Target, an SRPBCC family protein from Mycoplasmatota: MNYQVELLIDAPFEKVATLYVDLNLMPIWEIGLKSIEHTEKHLFETNSKGIFHFEFGEHKMPMKVSVEKNDLPYQIIQIFEVPGAWNRCDNHFLDRGEQTLWQMDVTFKFENDMNLPLERFVEKTKASMTVFKTFAEKDQ

Starting nanobody: EVKLVESGGGLVQPGGSLRLSCAASGSLLYLGIMGWYRQTPGKQRDLVADILYSGKAYYGDSVKGRFTISRDNTKNTVYLQMNSLKPEDTAVYYCYGMTEFYRPYWGQGTQVTVSS

In silico complex, binder last:
Amino acid sequence: MNYQVELLIDAPFEKVATLYVDLNLMPIWEIGLKSIEHTEKHLFETNSKGIFHFEFGEHKMPMKVSVEKNDLPYQIIQIFEVPGAWNRCDNHFLDRGEQTLWQMDVTFKFENDMNLPLERFVEKTKASMTVFKTFAEKDQ
Amino acid sequence: EVKLVESGGGLVQPGGSLRLSCAASGSLLYLGIMGWYRQTPGKQRDLVADILYSGKAYYGDSVKGRFTISRDNTKNTVYLQMNSLKPEDTAVYYCYGMTEFYRPYWGQGTQVTVSS
């Protein structure tokens, strides 16, 4: 499954890129994120790997996260893995002066091949991107 | 571990009704999407209906107006009311759920047979 989503952020692209990888502020917009486990000094460097620990009520979910490419402030490519699902997000941050055009190319691979509802994935991805947009448009 | 458990399948005559239930159990994650797929032998699973945590529902064209999906978020349970059943609705019905991180969960399936 592959799709593209884009969203305009009312903030300069250097600010947007800096906030995207700010580990201290990430729990504000990554809902449910409780801790991050990593072995490298620079978690978001190219080829870095870590585990994001999410909690929703009493439920705990580790997610493997790796960085395929870091070319910030212009681009970052991340891989997210949980049992049964693999997800690649190719993020581009395009300079629009006082605004940023955030383009995301999303690829999913699932353990079970099926006619999953593409429109639902697009809607959910846009909703998640909107949470970050709202956060990035505010004073931190 | 999260498990999805279906119930309510069976044999019914054409024009009859069935109600399927699917409960998520174990160490549950917040399921942003819950729904039903169906599969006939030798074919891919087809989306029957799904429903967001908000209650927004989507239906496949072949079941619109006959099937109703609902969910109880306090029990992480999804329901499929199937009315005016046709022989073409005969299939294994799979519950599915999806977390905020697009991790899918599948039930083991329940047989629905529409035959005279």
């Amino acid at each position: 499954m592959n799709y593209q989503v884009e969203l305009l952020i009312d903030a300069p692209f250097e600010k947007v890129a800096t906030l995207y990888v700010d580990l201290n502020l990430m729990p504000i917009w990554e809902i449910g994120l409780k801790s991050i486990e990593h072995t490298e000094k620079h978690l978001f460097e190219t080829n870095s790997k870590g585990i994001f620990h999410f909690e929703f009520g009493e439920h705990k979910m580790p997610m493997k996260v790796s960085v395929e490419k870091n070319d910030l402030p212009y681009q970052i490519i991340q891989i997210f893995e949980v049992p049964g699902a693999w997800n690649r997000c190719d993020n581009h941050f395009l300079d629009r002066g006082e605004q940023t055009l955030w383009q995301m190319d999303v690829t999913f691979k699932f353990e079970n091949d099926m006619n999953l509802p593409l429109e639902r994935f697009v809607e959910k991805t846009k909703a998640s991107m909107t949470v970050f947009k709202t956060f990035a448009e505010k004073d931190q | 571990e999260v498990k999805l458990v279906e119930s309510g399948g069976g044999l019914v005559q054409p024009g009859g009704s069935l109600r399927l239930s699917c409960a998520a159990s174990g160490s549950l994650l917040y399921l942003g999407i819950m729904g039903w797929y169906r599969q006939t032998p030798g074919k891919q699973r087809d989306l029957v209906a799904d429903i967001l945590y908000s209650g927004k529902a989507y239906y496949g064209d072949s079941v619109k107006g006959r099937f109703t999906i609902s969910r109880d978020n306090t029990k992480n349970t999804v329901y499929l009311q199937m009315n005016s059943l046709k022989p073409e609705d005969t299939a294994v019905y799979y519950c599915y759920g999806m977390t905020e991180f697009y991790r899918p969960y599948w039930g083991q399936g329940t047989q629905v047979t529409v035959s005279s």

The starting nanobody rests against target strands bearing Phe54, Phe56, Phe108 and Phe110, a loop around Asn115, and a helical stretch containing Arg120, Phe121 and Lys124. Numbering is sequential along each chain, not an antibody scheme.

All structures and binding outcomes here come from computation, not measurement. Each design edits the reference, the best nanobody so far, and is compared with it.

## Design 1

Q: How does Y30F/Y102R fare?

A: It ranks lower, with no reliable pose. The starting nanobody's CDR1 Tyr30 lies against target Phe56. Its CDR3 Tyr102 contacts target Phe108, Phe121 and Lys124 and hydrogen-bonds to Thr125. Arginine probably suits these aromatic and positive neighbours poorly, though Phe30 may contribute.

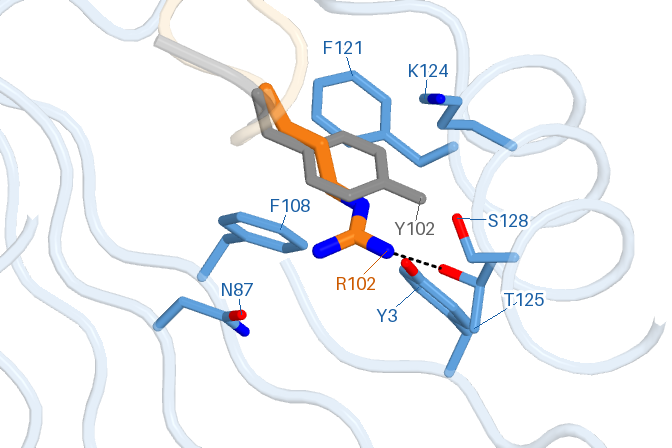
Y102R near target Phe108, Phe121 and Lys124, with the old side chain gray, the new one orange and target residues blue. The close-ups each come from a single predicted structure, whose polar contacts are dashed; the text follows the consensus of the predictions, so the two can differ.

## Design 2

Q: What about lysine, in Y30F/Y102K?

A: Predicted affinity falls, and the pose is again uncertain. Lysine also replaces a broad ring with a flexible, positive chain near target Lys124. Since both designs share Y30F, neither isolates position 102.

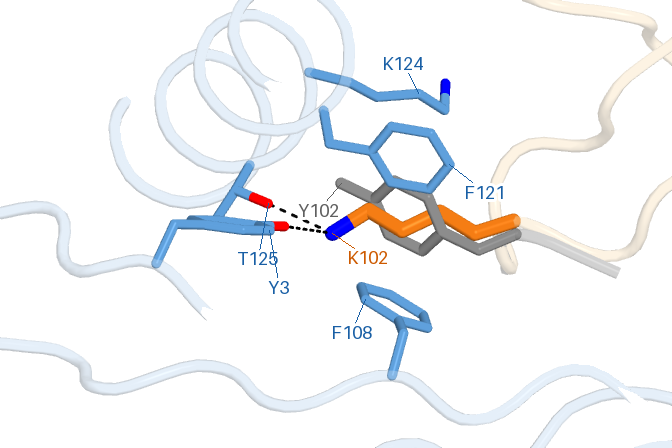
Y102K near target Phe108, Phe121, Lys124 and Thr125.

## Design 3

Q: What does A57V/E100L do?

A: It ranks far lower and yields no dependable pose. Nanobody Ala57, in CDR2, has no consistent target contact. CDR3 Glu100 packs against target Phe56 and holds Lys124 through a salt bridge and a backbone hydrogen bond. Leucine's lack of a polar tip may matter, but valine could share the cost.

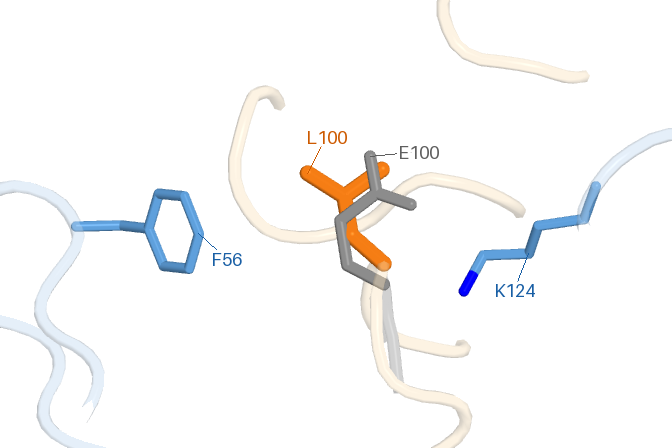
E100L beside target Phe56 and Lys124.

## Design 4

Q: What follows from E100G alone?

A: Predicted affinity falls, and the nanobody cannot be placed with confidence. Glycine removes the side chain spanning target Phe56 and Lys124 and may loosen CDR3. This position seems to need both packing surface and polar reach.

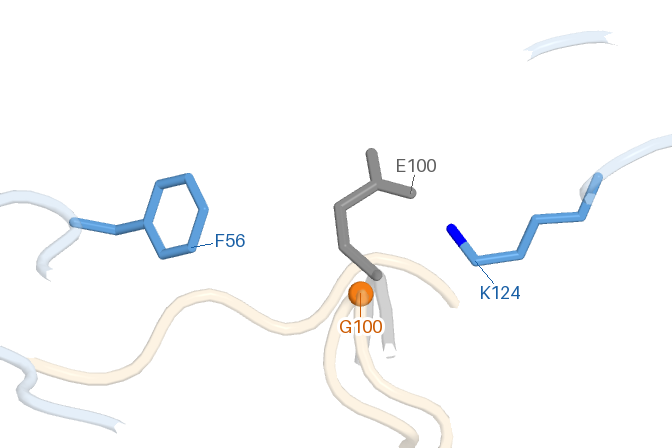
E100G beside target Phe56 and Lys124.

## Design 5

Q: What happens with P104E?

A: Predicted affinity rises sharply, making this the reference. CDR3 Pro104 lies against target Phe110; its replacement, Glu104, contacts Met114 and Asn115 and hydrogen-bonds to Asn115, including its backbone. Glutamate offers acceptors that proline's side chain lacks, plausibly anchoring the target loop.

The pose also shifts. Nanobody Ile33 and Tyr96 reach target Leu116, and nanobody Lys56 pairs with target Glu123. Nanobody Leu28, Arg45 and Tyr102 lose backbone hydrogen bonds with target His59, Asn115 and Thr125, respectively.

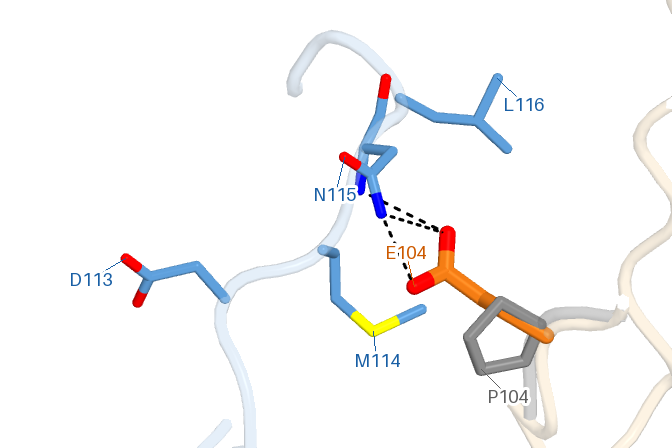
P104E near target Met114, Asn115 and Leu116, with the old binder laid onto the new pose.

## Design 6

Q: How does G32D/Y58F compare?

A: It ranks higher, and both edits carry forward. Where CDR1 Gly32 makes no lasting contact, Asp32 forms a salt bridge with target Lys124. In CDR2, Phe58 keeps tyrosine's packing against target Arg120 and adds Glu123. Charge pairing and broader ring contact could each help.

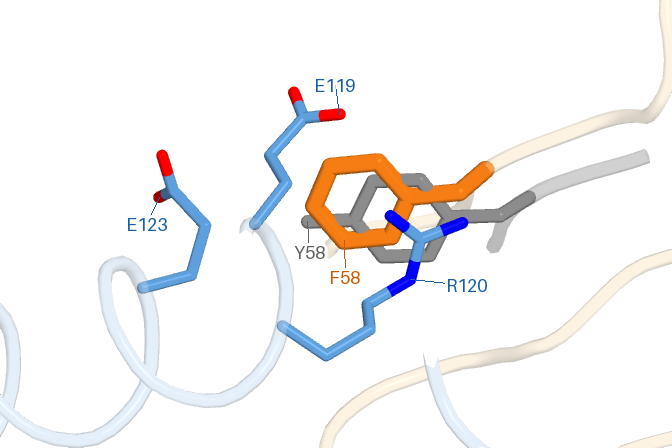
Y58F beside target Glu119, Arg120 and Glu123.

## Design 7

Q: Where does L29F/E104I rank?

A: Far lower than the reference. CDR1 Leu29 has no stable contact by now, and Phe29 only grazes target Phe56. Ile104 packs against target Phe110 and Leu116 but gives up glutamate's hydrogen bonds to Asn115. The pose moves, taking nanobody Ile33 and Tyr96 off target Leu116. Hydrophobic contact at 104 seems a poor substitute for the polar anchor, although Phe29 may also cost something.

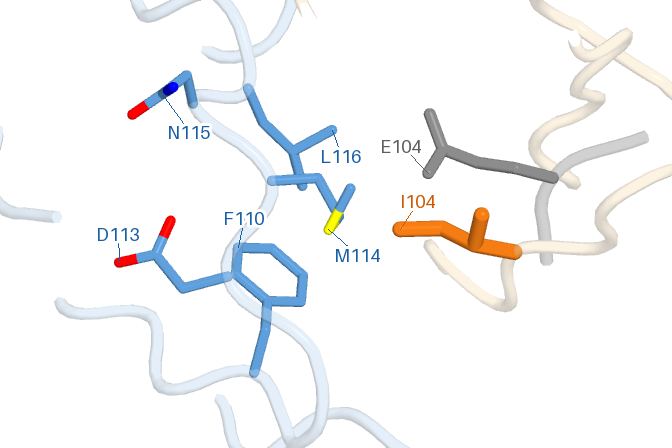
E104I near target Phe110, Asn115 and Leu116.

## Design 8

Q: What comes of D50T/F58L?

A: Predicted affinity falls. In the reference, CDR2 Asp50 forms a salt bridge with target Arg120, while Phe58 lies against Arg120 and Glu123. In the shifted pose, Thr50 and Leu58 merely brush the target loop around Pro117. Nanobody Asp32 picks up a salt bridge to target Arg120, apparently too little to compensate.

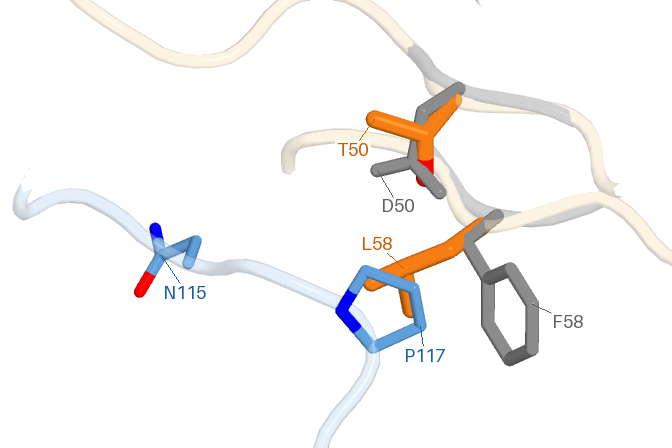
D50T/F58L near target Asn115 and Pro117, with the old binder laid onto the new pose.

## Design 9

Q: And F58L/Y96F?

A: This design ranks much lower. Leu58 keeps target Arg120 but trades Glu123 for Glu119, while Phe96, at the base of CDR3, contacts target Leu116 as tyrosine does. Nanobody Tyr37 and Met98 lose packing against the target loop. A flat ring may fit position 58 better, but these modest changes do not fully explain the drop.

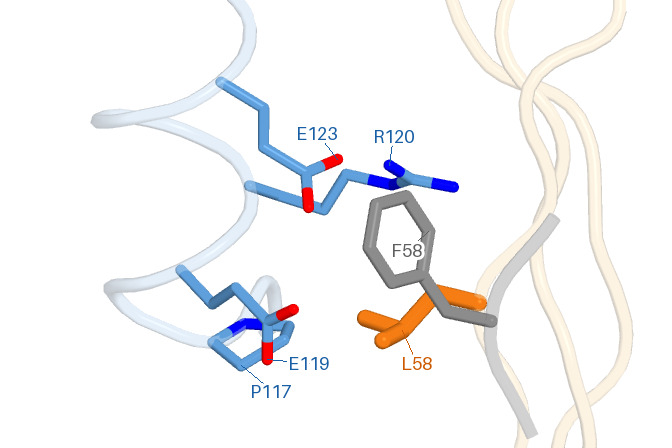
F58L near target Glu119, Arg120 and Glu123.

## Design 10

Q: What is the effect of Y30H/D50E?

A: Predicted affinity falls steeply. His30 only skims target Phe56, against which tyrosine packs. Glu50 preserves the salt bridge to target Arg120, but its packing moves to Pro117. Nanobody Tyr37 loses target Asn115, and Ile33 loses Leu116. The smaller ring or the longer acid may disturb the fit, even with the charge conserved.

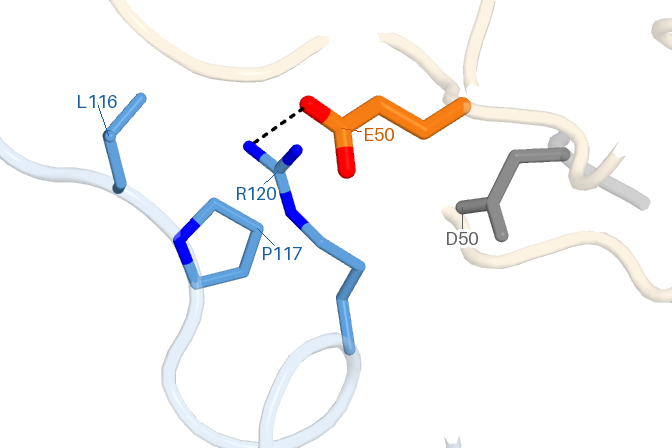
D50E near target Leu116, Pro117 and Arg120.

## Design 11

Q: How does F58Q/Y102I do?

A: It ranks far lower, without a trustworthy pose. The edits remove the ring beside target Arg120 and the one lying among target Ala85, Phe108, Phe110, Phe121 and Lys124. Isoleucine is hydrophobic but may lack tyrosine's reach and flat face; its effect cannot be separated from glutamine's.

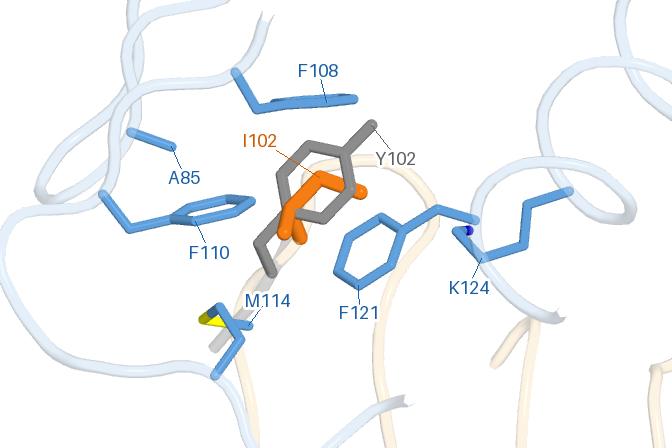
Y102I among target Phe108, Phe110, Phe121 and Lys124.

## Design 12

Q: What does L52F/E100Y bring?

A: Predicted affinity rises, and this becomes the reference. CDR2 Leu52 scarcely reaches target Glu123, whereas Phe52 packs against both Arg120 and Glu123. Tyr100 gives up the salt bridge to target Lys124 but keeps Phe56, makes a backbone hydrogen bond with Lys124 and hydrogen-bonds to Ser128. Position 100 thus seems able to do without a charge, perhaps because nanobody Asp32 pairs with that lysine. Either new ring could drive the gain.

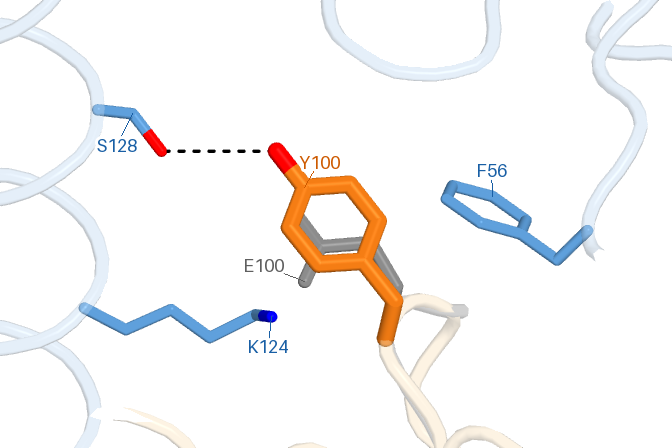
E100Y beside target Phe56, Lys124 and Ser128.

## Design 13

Q: What is the outcome of D50P/Y102M?

A: It ranks far lower, and no convincing pose emerges. Proline removes the acid paired with target Arg120 and may distort the nanobody backbone. Methionine puts a flexible chain where tyrosine meets target Phe108, Phe110 and Phe121. Either could be responsible.

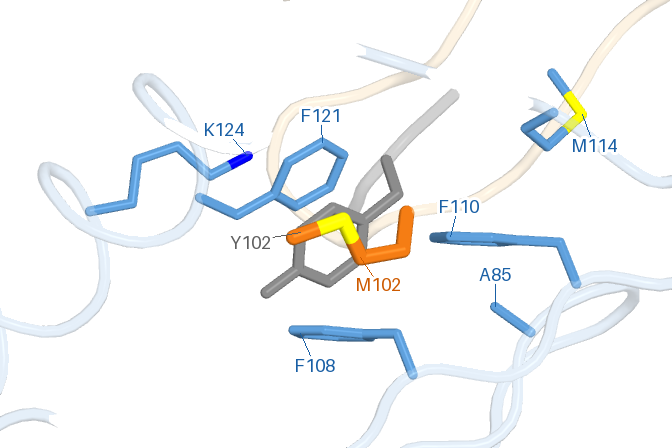
Y102M among target Phe108, Phe110 and Phe121.

## Design 14

Q: How about F52Y/Y102Q?

A: Predicted affinity falls a long way, with the pose unresolved. Tyr52 adds only a hydroxyl to the ring beside target Arg120 and Glu123. Gln102 brings a polar amide to a largely aromatic patch, which seems the likelier cause, though it is not tested alone.

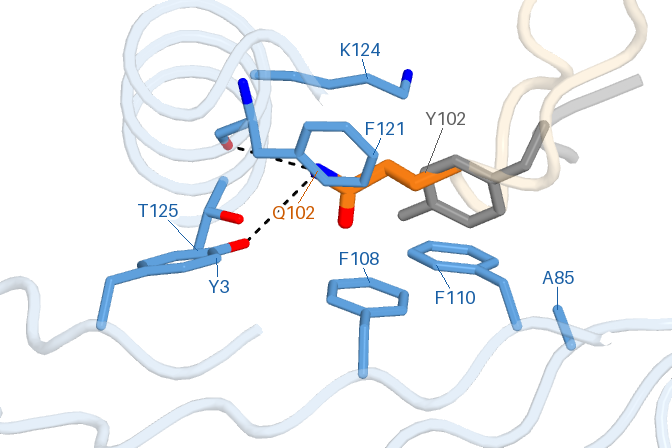
Y102Q among target Phe108, Phe110, Phe121 and Lys124.

## Design 15

Q: What results from Y30F/D32R?

A: The design ranks much lower and has no reliable pose. Arg32 replaces the acid paired with target Lys124 with a positive charge that probably repels it. Phe30 removes a hydroxyl from the ring beside target Phe56, with an unknown cost of its own.

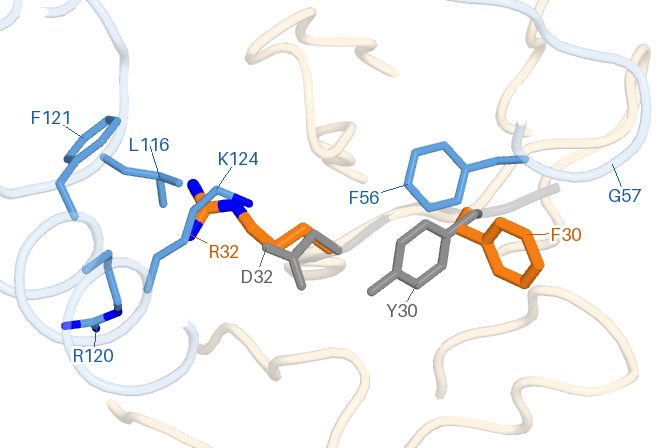
Y30F/D32R near target Phe56, Arg120 and Lys124, with the variant laid onto the earlier design's pose.

## What the target wants

Design 12, carrying G32D/L52F/Y58F/E100Y/P104E, is the best overall. It ranks far higher than the start, and its interface is predicted with confidence.

Final nanobody: EVKLVESGGGLVQPGGSLRLSCAASGSLLYLDIMGWYRQTPGKQRDLVADIFYSGKAFYGDSVKGRFTISRDNTKNTVYLQMNSLKPEDTAVYYCYGMTYFYREYWGQGTQVTVSS

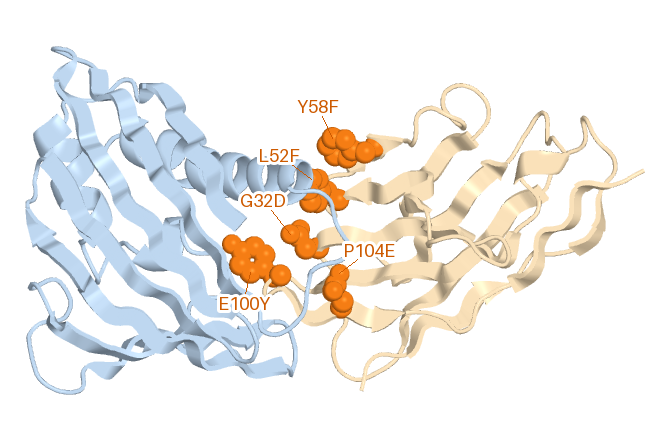
The whole final complex, with the target pale blue, the binder pale orange and side chains that differ from the start as orange spheres.

The predictions favor aromatic rings against the target's phenylalanines: nanobody Tyr30, Tyr100 and Phe101 at target Phe56, and Tyr102 among target Phe108, Phe110 and Phe121. Along the helix, they favor short acids at nanobody positions 32 and 50, facing target Lys124 and Arg120, and phenylalanines at 52 and 58, against target Arg120 and Glu123. At the loop, they favor nanobody Glu104 hydrogen-bonded to target Asn115, the only gain traced to a single edit, with nanobody Ile33, Tyr96 and Met98 around target Leu116.

They disfavor glycine at nanobody position 100. With less certainty, since these edits come in pairs, they also argue against non-aromatic residues at 58 or 102, leucine at 100, isoleucine at 104, a positive charge at 32, and replacing Tyr30 or Asp50.